Tuning a minibinder against a methyltransferase domain

The target was a methyltransferase type 11 domain-containing protein, possibly represented here by just one domain. Its binding site was a helical surface with adjoining loops, where hydrophobic side chains lay among acidic and basic ones.

Target sequence: MTVHEAAGVGYQRAAGAYERARPSYPMSALAELTDALSLEPGRTVVDLGAGTGKFTRLLALTGARVLAVEPVAAMRESLAELLPSVTTMDGTAERTGLPDASVDAVVAAHSWHWFRQEPALEEVERVLRPGGALALVWNTYDETVPWVRDFQSIYFRRAPKGLPSHQDGAWRTALDARPGWSPLRERRLPNPHTTTRQGVVERMLSSSHIAALEADERERVRREVEAVLRRHKATRGRETLELPYTTEIYWTTRD

The starting design was an 84-residue helical minibinder: SKKEELKKKLYRLIVKFVAALSEYLKKTGEDSDKFDEELFEQLKSMTYDELKEFFGDNFDEFKELDPSIIELFYEILEVKKELE

The two are predicted to dock like this:
């Protein structure tokens, strides 16, 4: 197999594996947000950084009017094709284009850590109606599970300096410093993802900075992941594995 | 209006029911890639009589569910009856 053929097949396989390996959001997360944000017919909710609409589609089930804000044209086009009933908007978290006090809730699913924190909070405060709510959602690995912690260490040891992450806590510090928000509420929900040993390997190798590594370093990463799976009792000798994701939900009310 | 409030209650109940069922199926080892969205839309669109028939046709499966999930379904039935 030529280098060109291997690279082309690797890209297609890695991209597909990454999308298949990333867990969807559980309906229990929607149930929590529906209660917490009173999502129902007659309400308006913004999905900030909606992407291709993975969380947007869940919000739409509530009967609330959903406004999807996404600056990347290709993502907006994909979202509009999947969810024609959702209004898509070319905007950023810092400048949505929405009128003052026009929405009941703002949700950011796996997107908030990319935003400039203070300008985004100013914009959220501007567009929310009195008593409106902000909710943040992430799917994260449950690092209380030892093999998952070791698996994740392979990724973080190679991460570029300054890569935004919700684990660095900047988003919480910025929010805690702002007056006029209720104490932050949080909920953690199990979101296990069933996969294979190869699926775990593919999940790591498809990660952005890991996928960019040279071939010999990518092979070293593969061997490190396989070693993690061999040395832990929970994974040793098992072909079917559970990746224990947790869906983290945080919300707070303006006033 | 009372009808608008019942519709809001219906949507919240259907979300809760589908979420609880999905979590139950995951715990019993059932594949959870079933179309939760499709189930939601079906429950939303069914009349009271269609829901009763759906329950009757699937009674053997329903009786295996945790009682709290069945209670959510009964609440959906009651709201549907009042909406009609």

Every structure and binding effect described here was computed, and none was measured.

At the start, the binder's first helix laid V15 against target L30 and A31, and V18 and A19 against target M27, while its R12 and K16 formed salt bridges with target E40 and D35. On the second helix, E37 paired with target R57 and F40 rested on target L61. Each trial mutated the best design so far, called the parent, and was compared with it.

Trial 1 made V18→F in the first helix, where the valine touched target M27. The mutation was computed to be neutral and was not kept. Despite its size, the phenylalanine only grazed M27. Binder F35 gained contact with target M27 and L61, and binder K8 paired with target E40, which may have offset the loss.

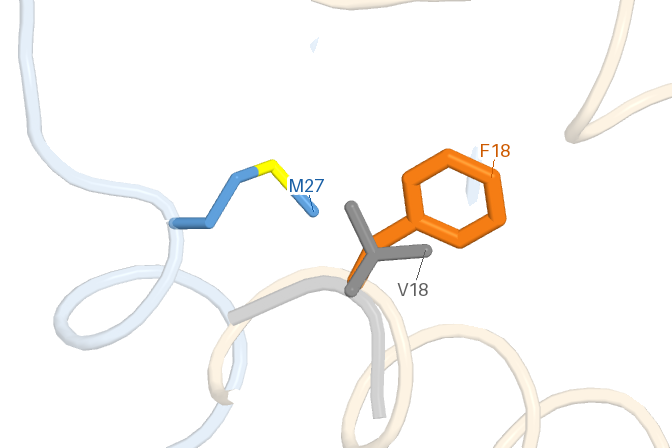
V18→F beside target M27, with the old side chain in gray, the new one in orange and the target's residues in blue. These views use one predicted model apiece and draw its polar contacts as dashes; the description keeps to bonds found in a majority of the models.

Trial 2 made D36→Y in the second helix, replacing an aspartate that also lay against target M27. This design outperformed its parent in silico and replaced it. The tyrosine kept the M27 contact, although binder K16 lost its salt bridge to target D35. An aromatic ring probably suited the nonpolar, sulfur-containing methionine better than a carboxylate, which is costly to shield from water.

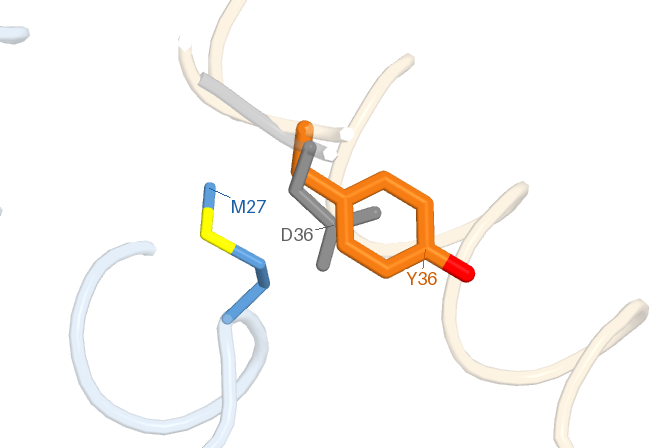
D36→Y beside target M27.

Trial 3 combined V15→Y, V18→I and Y36→V. Binder V15 had touched target L30, A31 and T34, and the other two residues had touched M27. The combination underperformed in silico by a wide margin and was dropped. The binder could not be placed reliably, so there were no new contacts to read. Crowding at position 15 and loss of the ring at 36 were both plausible causes, but neither was isolated.

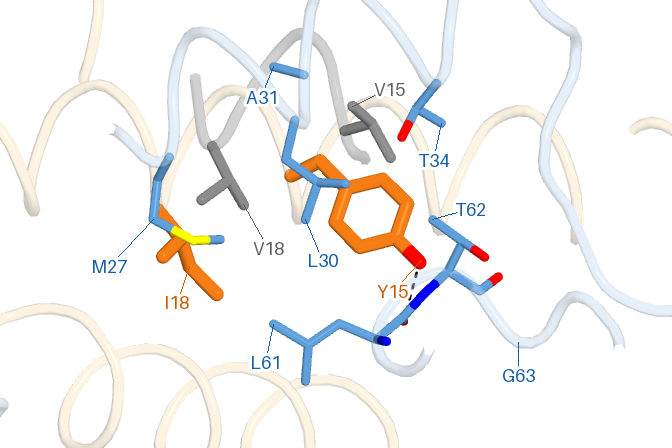
V15→Y and V18→I among target residues including M27, L30, A31 and T34.

Trial 4 tested K8→Q in the first helix, where the lysine lay along target E40 and P41. The computed result was essentially unchanged, and the parent stayed. Glutamine held both contacts and added a hydrogen bond to the P41 backbone, which may merely have replaced one to water.

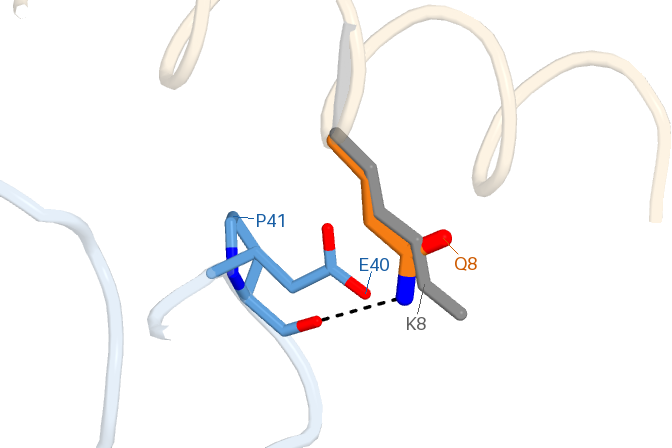
K8→Q beside target E40 and P41.

In trial 5, Y36→Q exchanged the ring on target M27 for an amide. It was computed to be unfavorable, so tyrosine remained. Glutamine still reached M27, but the binder shifted, its S22 leaving M27 and its K8 pairing with target E40. With aspartate and glutamine both behind tyrosine, this position seemed to need a broad hydrophobic face as well as the absence of charge.

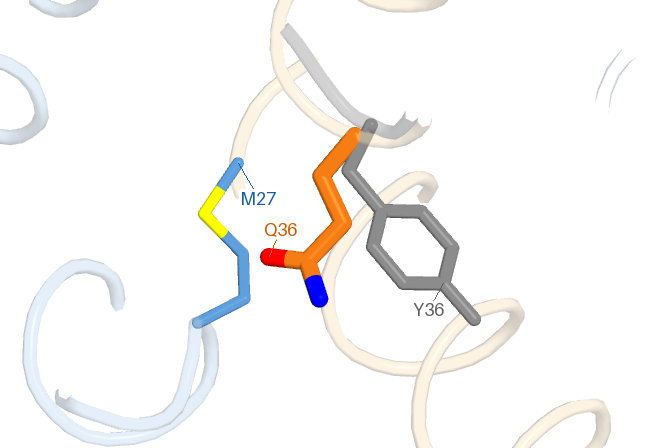
Y36→Q beside target M27, with the old binder superimposed on the new pose.

Trial 6 brought together Y11→F, D33→L and F40→Y. In the first helix, Y11 had rested on target P41, T62 and G63. In the second, D33 had skimmed target S24, Y25 and R57, and F40 had touched L61. The set was computed to be strongly unfavorable and was discarded. In a shifted pose, F11 lost T62, L33 met target R57 and L58, Y40 hydrogen-bonded to the L61 backbone, and binder K16 regained target D35. These contacts did not explain so large a setback.

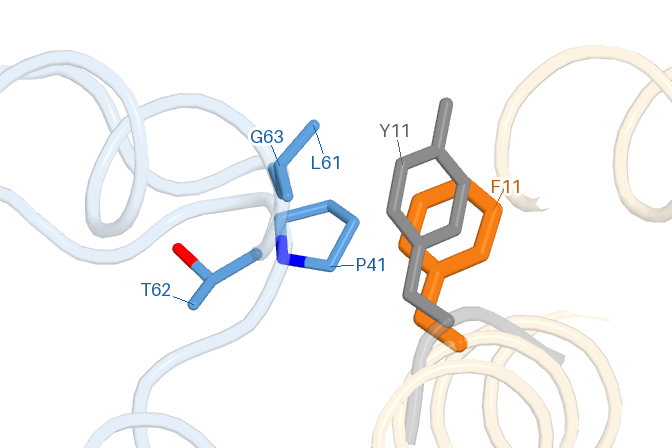
Y11→F with target P41, L61, T62 and G63.

Trial 7 made D33→N alone, at the aspartate lightly touching target S24, Y25 and R57. The mutation was computed to be favorable and was carried forward. Asparagine formed hydrogen bonds with S24 and the Y25 backbone, and binder E30 gained a salt bridge to R57. An amide can donate hydrogen bonds where a carboxylate only accepts them, which probably suited this target loop.

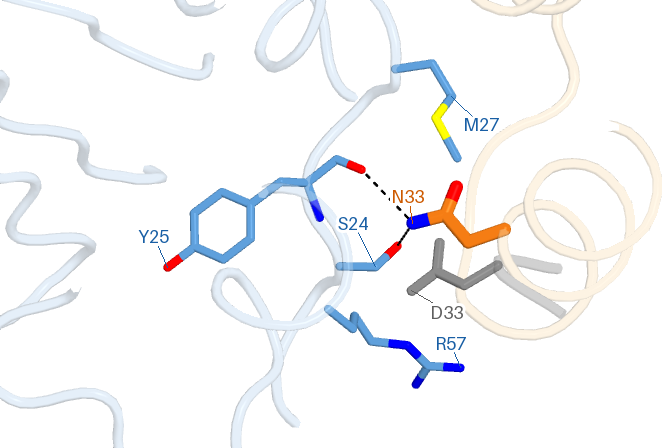
D33→N with target S24, Y25, M27 and R57.

Trial 8 changed the first helix with Y11→R, K16→R and V18→F. The tyrosine had contacted target P41, T62 and G63, the lysine had just reached D35, and the valine had touched M27. In silico the variant greatly underperformed the parent, which was retained. No dependable binding pose emerged, and the effect could not be assigned to any one mutation.

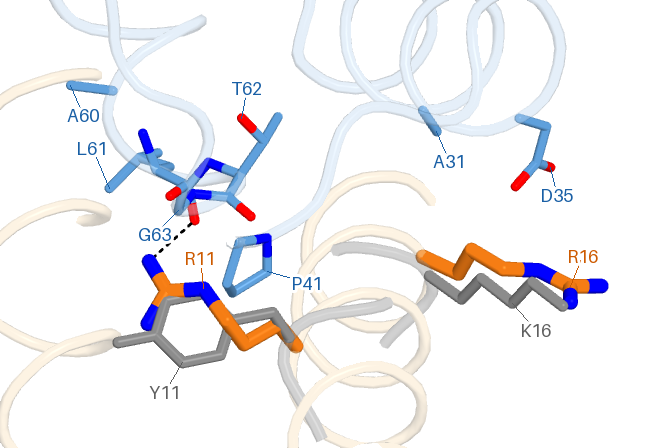
Y11→R and K16→R among target residues including D35, P41, T62 and G63.

Trial 9 joined V18→F, at the valine on target M27, with K26→A in a loop and I70→V in the fourth helix, both at positions without lasting target contact. Together they were computed to be highly unfavorable and were not kept. F18 again only brushed M27, and the binder moved, losing the contacts of its K7, E30 and N33 with target P41, R57 and the Y25 backbone, respectively. Since V18→F had been neutral in an earlier parent, the other mutations or the changed background may have contributed.

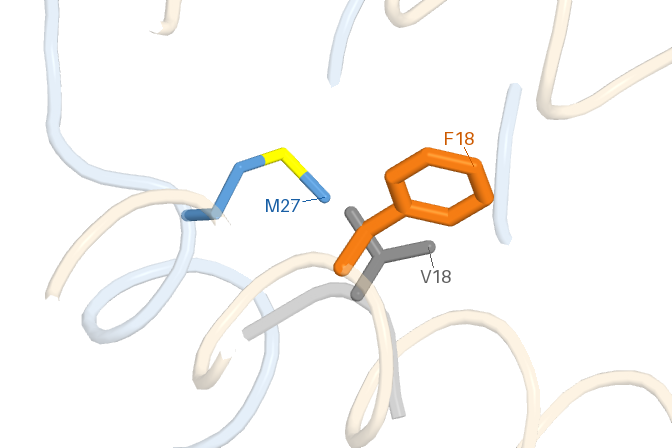
V18→F beside target M27.

Trial 10 reversed a charge in the second helix with E41→K, where the glutamate had scarcely reached target L61. The variant performed on a par with the parent in silico and was set aside. Lysine found no regular partner, consistent with a peripheral position. Binder K7 left target P41, and a hydrogen bond to target S24 passed from binder N33 to the backbone of binder E30.

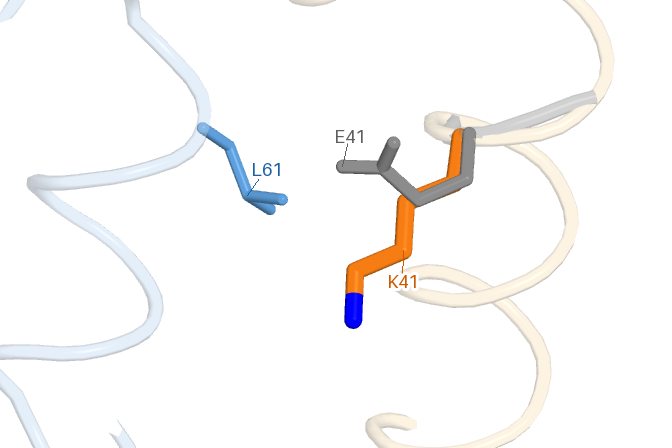
E41→K near target L61.

Trial 11 made D31→A at a second-helix residue with no persistent target contact. It underperformed in silico, and aspartate stayed. Alanine did not engage the target either, yet binder K7, E30 and N33 lost their interactions with target P41, R57 and S24. Aspartate near the start of a helix often stabilizes it, so D31 may have helped position its neighbors.

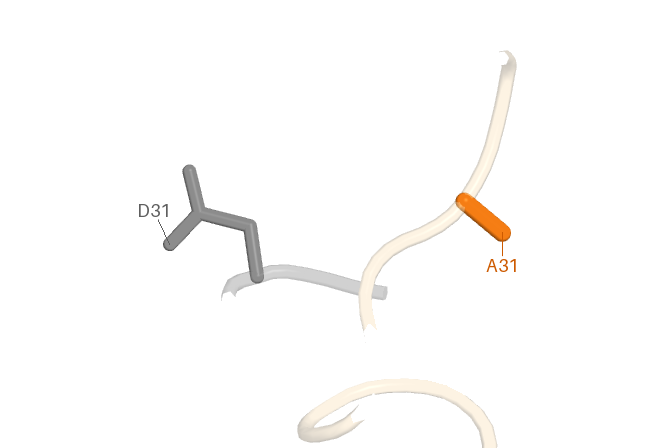
D31→A, with the old binder superimposed on the new pose and no target residue near enough to draw.

Trial 12 tested K8→M, at a lysine that in this parent leaned on target E40. The mutation was computed to be very unfavorable and was dropped. Methionine touched E40 too, so the contacts offered no explanation. Since neutral glutamine had been tolerated, the loss of polarity may have mattered more than the loss of charge.

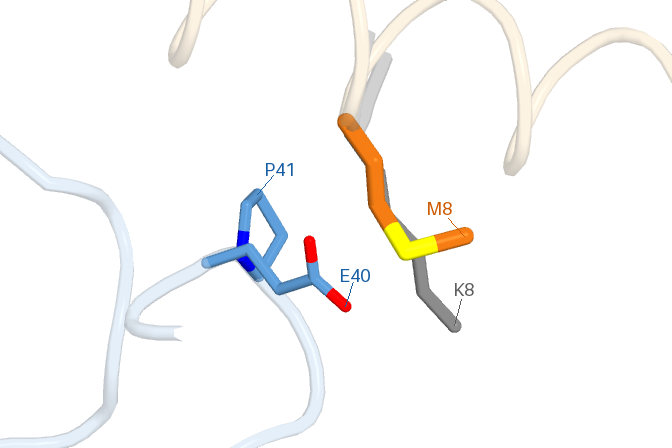
K8→M beside target E40 and P41.

Trial 13 combined Y11→R, V15→I and F59→K. Binder Y11 had lain on target P41, T62 and G63, and V15 on L30 and A31, while F59 in the third helix had no consistent target contact. This design outperformed the parent in silico, and all three mutations were carried forward. Arginine preserved the tyrosine's contacts and hydrogen-bonded to the target L61 backbone, while isoleucine extended the valine's contacts to T62. Binder K16 paired with target D35 and the binder E30 backbone bonded to target S24, though binder K7 left P41. Fuller packing and the added bonds may have helped, but no mutation could be credited alone. Y11→R had also been part of trial 8, so its companions evidently mattered.

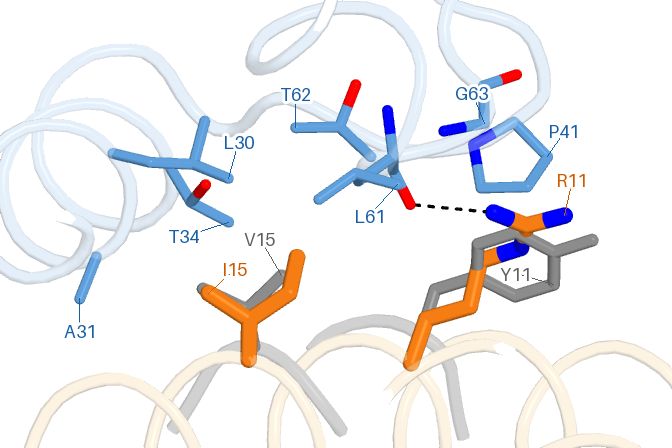
Y11→R and V15→I among target residues including L30, A31, P41, L61 and T62.

Trial 14 made E37→Q in the second helix, where the glutamate touched target L61 and formed a salt bridge with R57. It made little computed difference, and the parent stood. Glutamine kept L61 and hydrogen-bonded to R57, apparently an adequate substitute for the ion pair, while binder E30 settled against target S24.

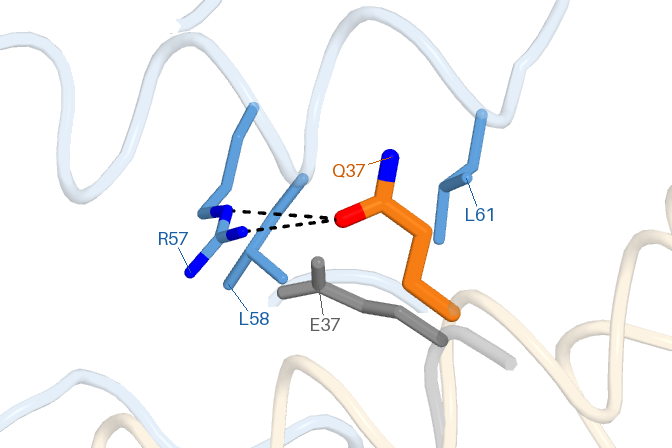
E37→Q with target R57, L58 and L61.

Trial 15 introduced S45→G farther along that helix, at a serine with no sustained target contact. The mutation was computed to be neutral and was not adopted. Glycine also stayed clear of the target. Binder R11 lost target P41, and binder T28 and E30 lost hydrogen bonds to target P192 and S24, suggesting that these contacts contributed little.

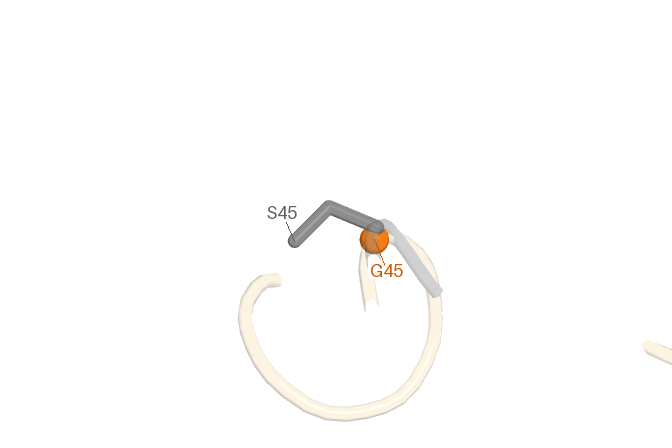
S45→G, with no target residue near enough to draw.

Trial 16 made K8→Y, at the lysine lying against target E40 and P41. The variant underperformed in silico, and lysine was kept. Tyrosine touched the same residues, so the contacts again gave no reason. Like methionine, it may have been too hydrophobic for a place beside a glutamate.

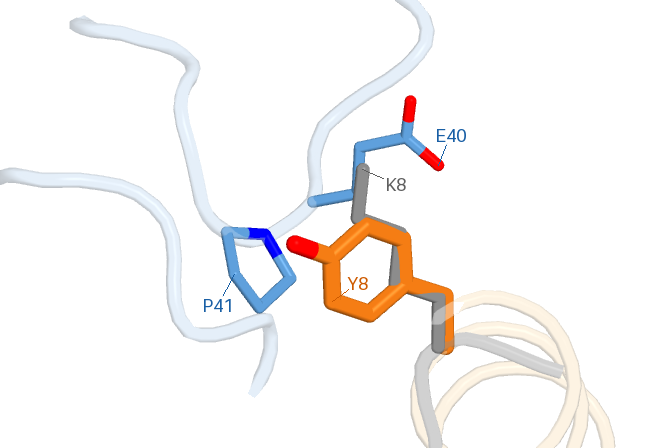
K8→Y beside target E40 and P41.

The best design was that of trial 13, which carried Y11→R, V15→I, D33→N, D36→Y and F59→K. It far outperformed the starting design in silico, and its interface was predicted with confidence.

Final sequence: SKKEELKKKLRRLIIKFVAALSEYLKKTGEDSNKFYEELFEQLKSMTYDELKEFFGDNKDEFKELDPSIIELFYEILEVKKELE

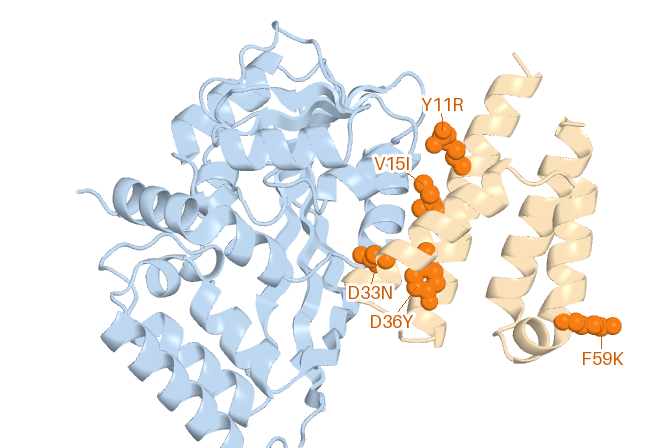
The whole final complex, with the target in pale blue, the binder in pale orange and the side chains that differ from the start as orange spheres.

Against this target, the predictions favored hydrophobic packing bordered by polar contacts. Target M27 was best covered by an aromatic residue at binder position 36, alongside the compact V18, A19 and S22. Binder I15 met target L30, A31 and T62, and F40 covered L61. Around them, the predictions favored asparagine at 33 for the target's S24 and Y25 loop, lysine or glutamine at 8, and glutamate or glutamine at 37 facing target R57. Arginine at 11 was favored only together with I15 and K59. Charges in the best model were complementary, with binder R12 and K16 opposite target E40 and D35, and binder E30 opposite target K54 and R57.

The predictions disfavored methionine or tyrosine at binder position 8, aspartate or glutamine at 36, and alanine in place of D31, even though that residue made no direct contact. Larger residues at 18 brought no computed benefit, and tyrosine at 15 or 40, phenylalanine at 11 and leucine at 33 appeared only in strongly unfavorable combinations.